# Nanobody design against ribonuclease P protein component 4

The target was ribonuclease P protein component 4 from Euryarchaeota, a subunit of the enzyme that trims the 5′ ends of tRNA precursors.

Target sequence: MAKQRIERLFELAEQEFREHPERSDIYIHLARRIGMRHNVRIPRELKRRMCRHCYSYLVPGGNARVRLRGEYVAVTCLSCKKLMRYPYGQKKAI

Starting nanobody: QVQLQESGGGLVQAGGSLKLSCTASGLTLLIQLMGWFRQIARKKREFVASIYSFSGNTNYLDSVKGRFIISRDDAKNTLYLQMNSLKPEDTAVYYCAAIRHGGSYDDPEKYAYWGQGTQVTVSS

The site on the target combined a helical face (Pro21, Glu22, Asp25, Ile26, His29), loops spanning His53 to Ser56 and Leu78 to Cys80, and the strand residues Lys81 and Lys82. Numbering is sequential along each chain and follows no antibody scheme.

All structures and outcomes here were computed, and none was confirmed by experiment. Each round mutated the template, meaning the best design so far, and was compared with it.

## Round 1: Gly103Gln and Tyr105Asn

This CDR3 pair was predicted to be severely damaging. In the template, the backbones of both residues hydrogen-bonded to target Ser79, and Tyr105 lay against target Cys80 and Lys81. The variant could not be placed reliably, perhaps because of crowding at 103 or the loss of the ring at 105.

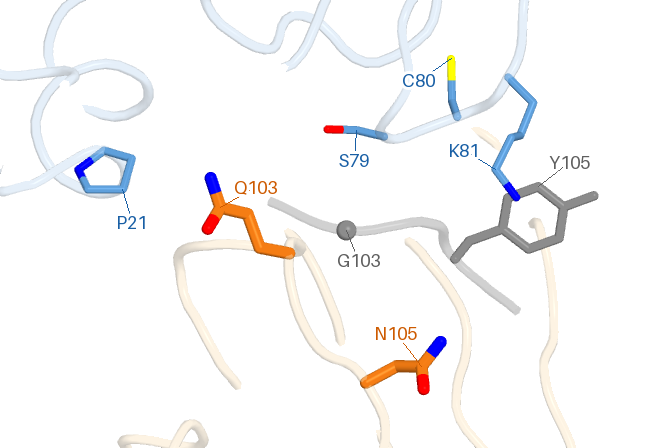
Gly103Gln and Tyr105Asn near target Ser79, Cys80 and Lys81, with old side chains gray, new ones orange and target residues blue. Here and below, any dashes link polar atoms that lie close in one sampled model; the text counts only contacts that most of the models share.

## Round 2: His101Val and Gly103Tyr

With these CDR3 mutations, the design ranked far lower and had no dependable pose. His101 had rested on target Pro21 and Glu22. Valine has less reach, and tyrosine added bulk where the binder's backbone met target Ser79, so either could have been responsible.

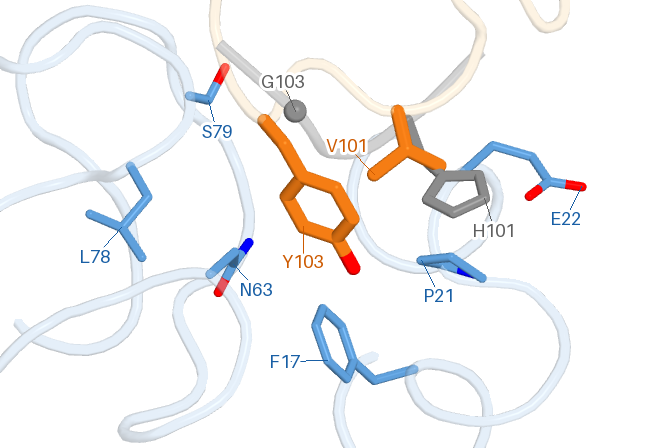
His101Val and Gly103Tyr near target Pro21, Glu22 and Ser79.

## Round 3: Phe54Thr and Ser55Met

The modelled interaction became much weaker with this CDR2 pair, leaving the binding mode uncertain. Phe54 had covered target Asp25 and His29, while Ser55 had hydrogen-bonded to the backbone of target His53. Threonine offers less packing surface and methionine has no hydroxyl, but their effects were not separated.

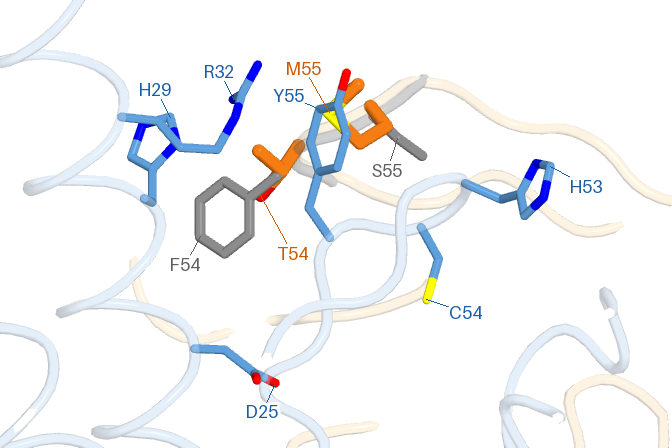
Phe54Thr and Ser55Met laid onto the template's pose, near target Asp25, His29 and His53.

## Round 4: Asp106Ala

Asp106Ala in CDR3 was expected to reduce affinity sharply, and no credible complex emerged. The aspartate had formed a salt bridge with target Lys81, which alanine cannot make. That charge pair probably helped anchor the loop.

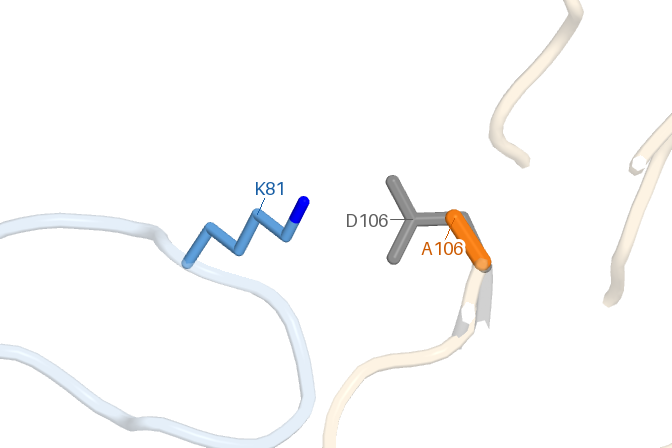
Asp106Ala laid onto the template's pose, beside target Lys81.

## Round 5: Phe54Gly

The Phe54Gly variant was predicted to bind far more weakly and could not be positioned with confidence. Glycine removed the ring that had lain on target Asp25 and His29, and may also have loosened CDR2. The position appeared to need a substantial side chain.

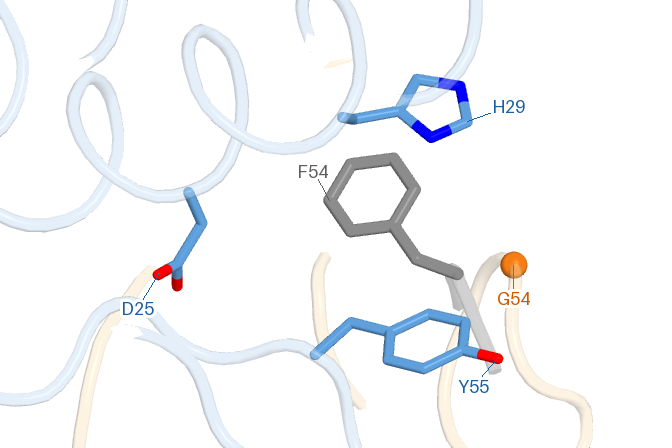
Phe54Gly laid onto the template's pose, near target Asp25, His29 and Tyr55.

## Round 6: Gln32Asn and Phe54Lys

Together these mutations ranked far lower, with no trustworthy pose. Gln32 in CDR1 had hydrogen-bonded to target Asp25 and Ser56, which the shorter asparagine might not reach. Lysine put a flexible, charged chain in place of the ring at 54, and any attraction to target Asp25 was apparently not enough.

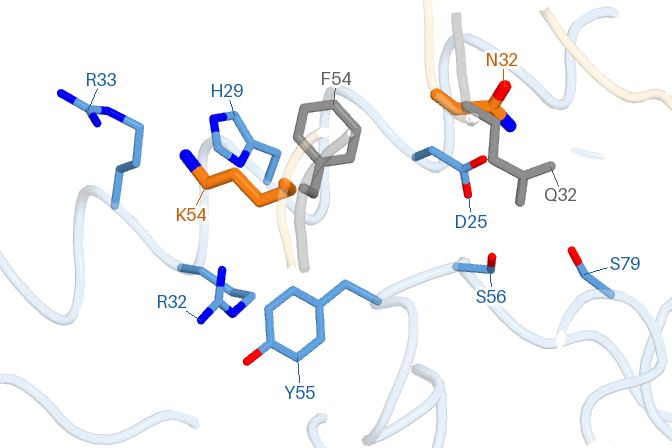
Gln32Asn and Phe54Lys laid onto the template's pose, near target Asp25, His29 and Ser56.

## Round 7: Leu30Tyr and Leu33Ile

This CDR1 pair was predicted to be advantageous and became the template. Leu30 had touched target Glu22, and tyrosine extended that contact to Ile26. Leu33 had no stable contact, and isoleucine only grazed target Ser79, so the larger surface at 30 was the likelier, though untested, cause. In CDR3, Ser104 replaced Gly103 as a hydrogen-bond partner of target Ser79, and Arg100 lost its salt bridge to target Glu22.

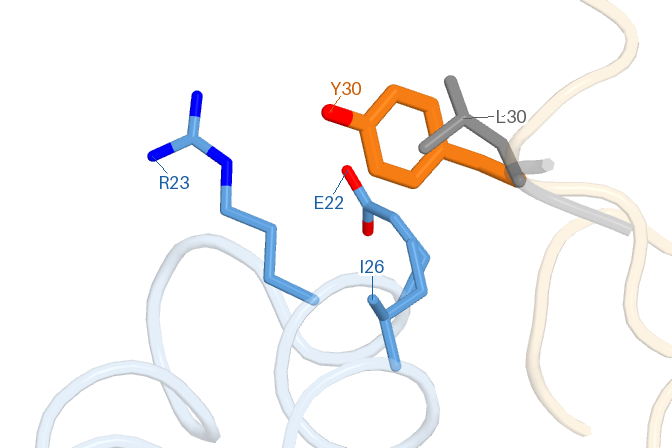
Leu30Tyr near target Glu22, Arg23 and Ile26.

## Round 8: Asn57Ser

Asn57Ser in CDR2 was expected to enhance affinity and was carried forward. Both side chains hydrogen-bonded to the backbone of target His53, so the contacts did not explain the gain.

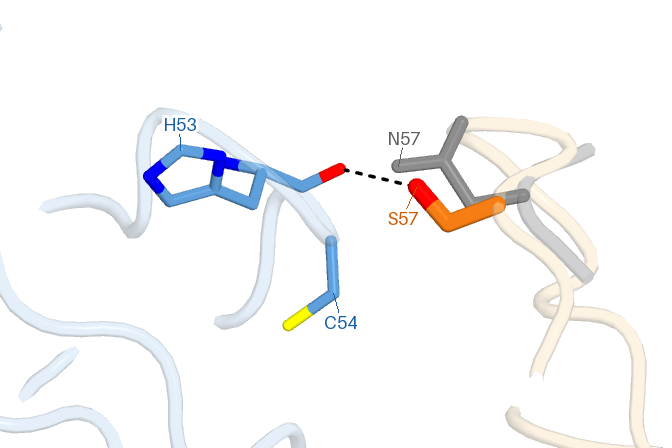
Asn57Ser beside target His53 and Cys54.

## Round 9: Tyr30Glu and Ser55Gly

The modelled interaction got weaker with this pair. Glu30 gave up tyrosine's contact with target Ile26 and brought a negative charge close to target Glu22. Gly55 lost serine's hydrogen bond to target His53 and its packing on Cys54, only brushing Tyr55. Binder Phe54 also slipped off target Asp25 and Tyr55. Repulsion and lost packing plausibly outweighed the new contacts elsewhere in CDR2.

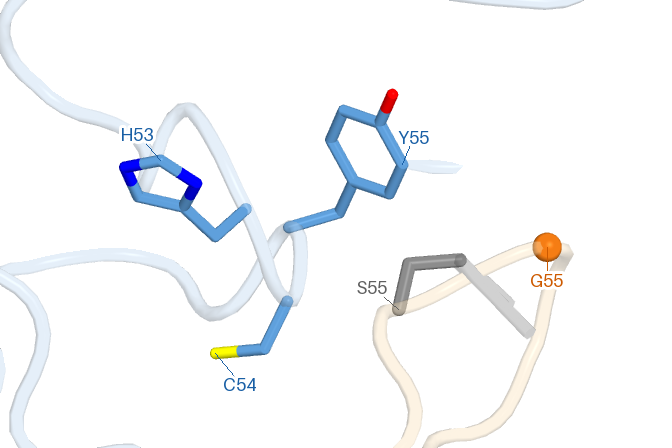
Ser55Gly near target His53, Cys54 and Tyr55.

## Round 10: Phe54Glu and Ser55Pro

These mutations were predicted to be highly damaging, and the complex was left unresolved. The template's Phe54 lay across target Asp25, Ile26, His29 and Tyr55, where glutamate risked repulsion from Asp25. Proline removed the hydroxyl facing target His53 and may have distorted CDR2.

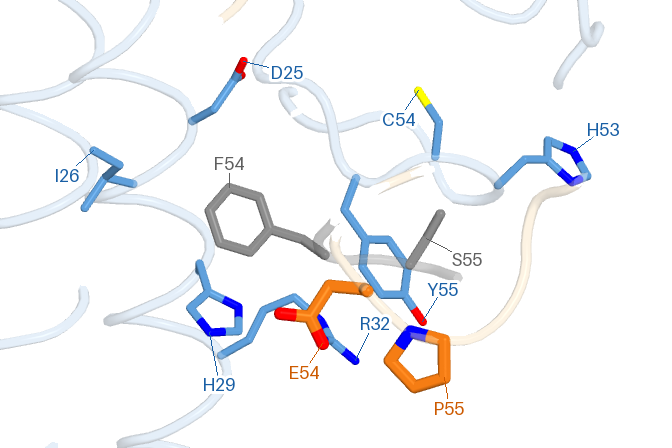
Phe54Glu and Ser55Pro laid onto the template's pose, near target Asp25, His29, His53 and Tyr55.

## Round 11: Tyr52Phe and Tyr105Phe

The design lacking these two hydroxyls ranked lower. Phe52 in CDR2 still sat against target Cys54 and Cys80 but lost tyrosine's hydrogen bonds to Ser79 and Cys80. Phe105 kept its packing on target Cys80 and Lys81 and gained a backbone bond to Ser79. This pointed to position 52 as the likelier cost, although binder Gln32 also switched from target Asp25 to Ser79.

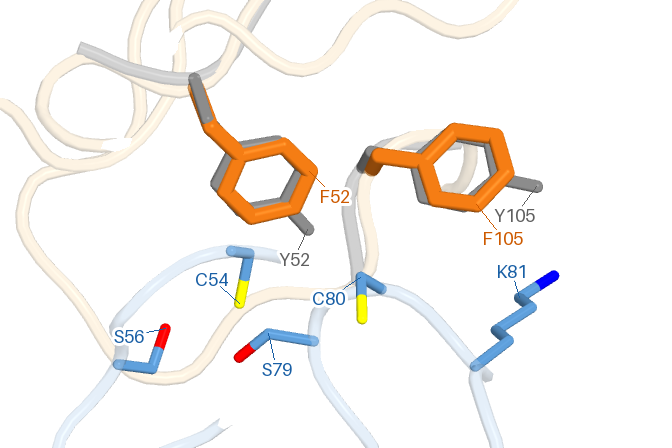
Tyr52Phe and Tyr105Phe near target Cys54, Ser79, Cys80 and Lys81.

## Round 12: Tyr52Leu and Phe54Leu

This double mutant was predicted to bind much more weakly and had no reliable placement. Leucine at 52 could supply neither tyrosine's flat ring against target Cys54 and Cys80 nor its hydrogen bonds. Leucine at 54 remained hydrophobic opposite the target helix, and this round could not apportion the loss.

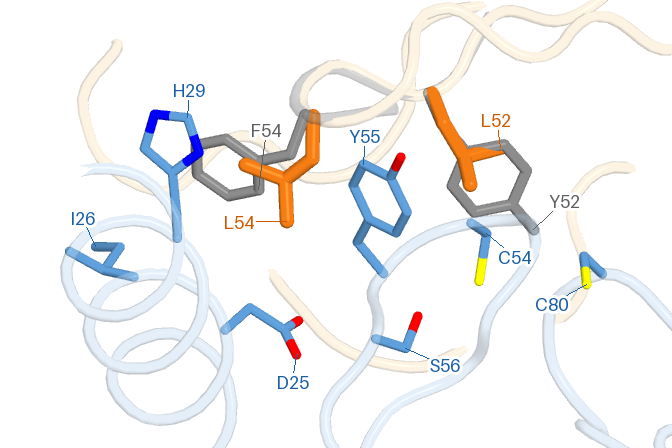
Tyr52Leu and Phe54Leu laid onto the template's pose, near target Asp25, His29, Cys54 and Cys80.

## Round 13: Tyr52Leu and Tyr105Asn

The pair was expected to reduce affinity greatly, with no convincing pose. Both tyrosines had lain against target Cys80, with Tyr52 also on Cys54 and Tyr105 on Lys81. Removing both rings probably left that patch poorly covered.

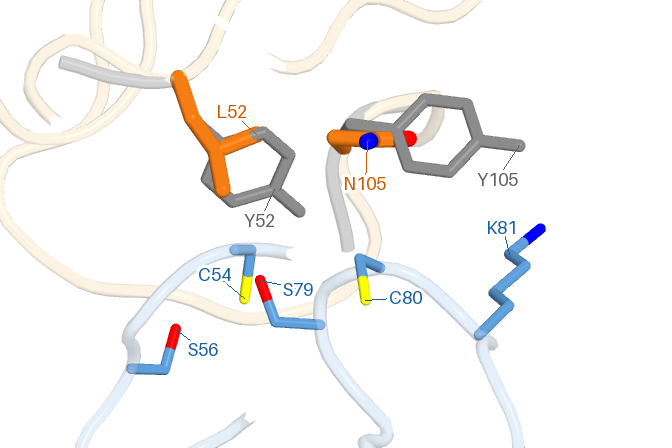
Tyr52Leu and Tyr105Asn laid onto the template's pose, near target Cys54, Cys80 and Lys81.

## Round 14: Phe54Leu and Ser57Leu

The modelled interaction got stronger, and this variant became the template. Leu54 kept phenylalanine's contacts with target Asp25, Ile26, His29 and Tyr55. Leu57 traded serine's hydrogen bond for packing on target His53, Cys54 and Cys80. That added nonpolar contact may explain the gain, despite binder Leu29 leaving target Ile26. In hindsight, Tyr52Leu looked the likelier problem in round 12.

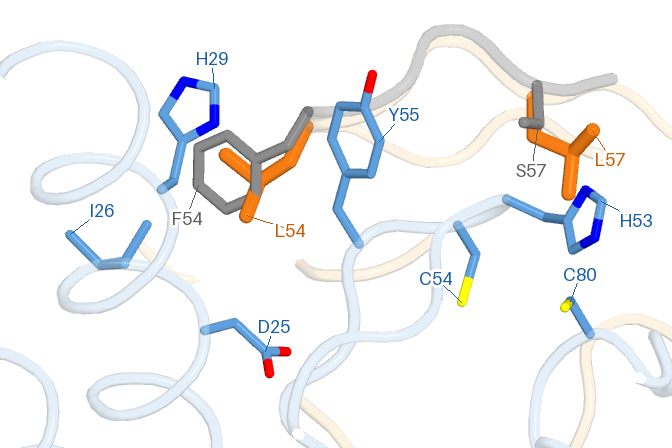
Phe54Leu and Ser57Leu near target Asp25, His29, His53, Cys54 and Cys80.

## Round 15: Leu29Thr and Leu54Tyr

This combination ranked higher and was adopted as the template. Neither residue at 29 in CDR1 held a lasting contact, and Tyr54 covered the same target residues as leucine. Binder Tyr30 gained packing and a hydrogen bond with target Asp25, while Arg100 went from packing on target Glu22 to a restored salt bridge. The benefit may thus have been indirect, and neither mutation could be credited alone.

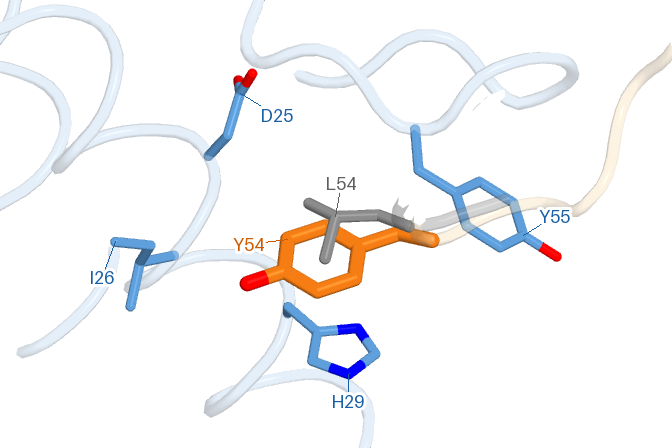
Leu54Tyr near target Asp25, Ile26, His29 and Tyr55.

## Round 16: Gln32Arg

Gln32Arg was predicted to be damaging. Arginine turned glutamine's hydrogen bond with target Asp25 into a salt bridge, kept the bond to Ser56 and added one to Ser79. However, binder Tyr30 lost its hold on target Asp25, and binder Tyr54 lost target Tyr55. The longer side chain seemingly gained contacts at its neighbors' expense.

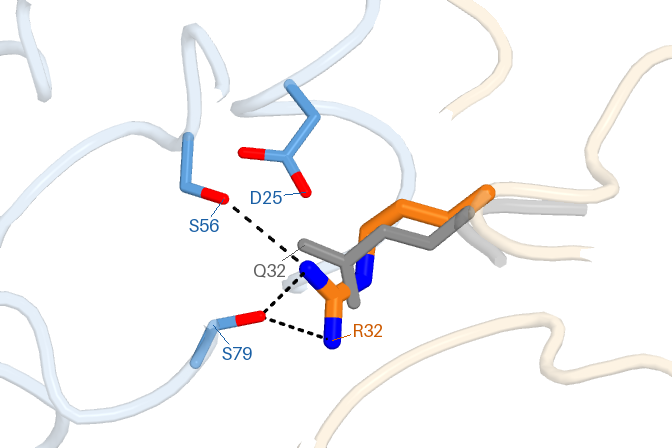
Gln32Arg near target Asp25, Ser56 and Ser79.

## Round 17: Gly103Ser

The Gly103Ser variant was predicted to bind far more weakly. Glycine had only skimmed target Leu78 and Ser79. After the mutation, the backbones of binder Gly102 and Ser103 bonded to target Ser79, while Ser104 lost its bond there. This exchange hardly explained so large a drop, but the loop may need glycine's flexibility or small size, consistent with rounds 1 and 2.

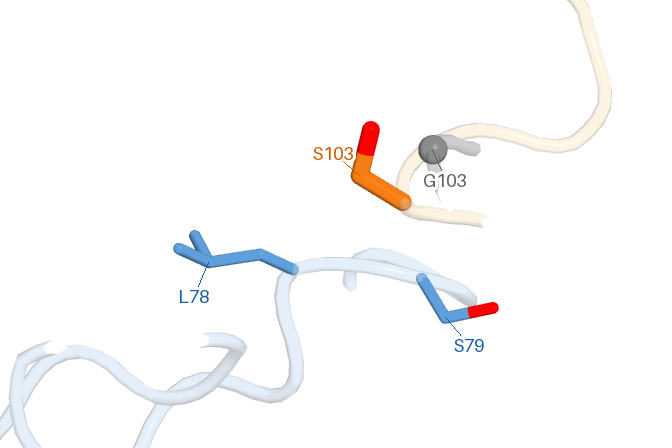
Gly103Ser beside target Leu78 and Ser79.

## Final design

The best design came from round 15. It ranked far higher than the start, had a confidently predicted interface, and carried Leu29Thr, Leu30Tyr, Leu33Ile, Phe54Tyr and Asn57Leu.

Final sequence: QVQLQESGGGLVQAGGSLKLSCTASGLTTYIQIMGWFRQIARKKREFVASIYSYSGLTNYLDSVKGRFIISRDDAKNTLYLQMNSLKPEDTAVYYCAAIRHGGSYDDPEKYAYWGQGTQVTVSS

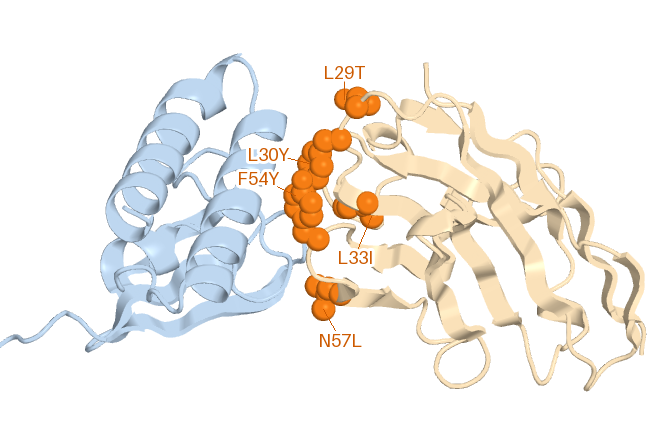
The final complex, with the target pale blue, the binder pale orange and side chains that differ from the start as orange spheres.

## What this target wants from a binder

Along the target helix, the predictions favored broad, uncharged side chains: tyrosine at binder position 30 over Glu22, Asp25 and Ile26, and a ring or leucine at 54 over Asp25, Ile26 and His29. Binder Gln32 linked target Asp25 and Ser56, while Arg100 and His101 engaged the area around target Glu22.

At the target loops, they favored binder Tyr52 with its hydroxyl, Ser55 bonded to the backbone of target His53, and Leu57 against the target cysteines. In CDR3, the preferred arrangement had glycine at 103, Ser104 bonded to target Ser79, a ring at 105, and Asp106 paired with target Lys81.

The clearest things to avoid, each tested alone, were glycine at 54, alanine at 106, serine at 103 and arginine at 32. Paired mutations also argued, less directly, against acidic residues facing the target's acidic helix, replacing Ser55, and removing the rings at 52 and 105.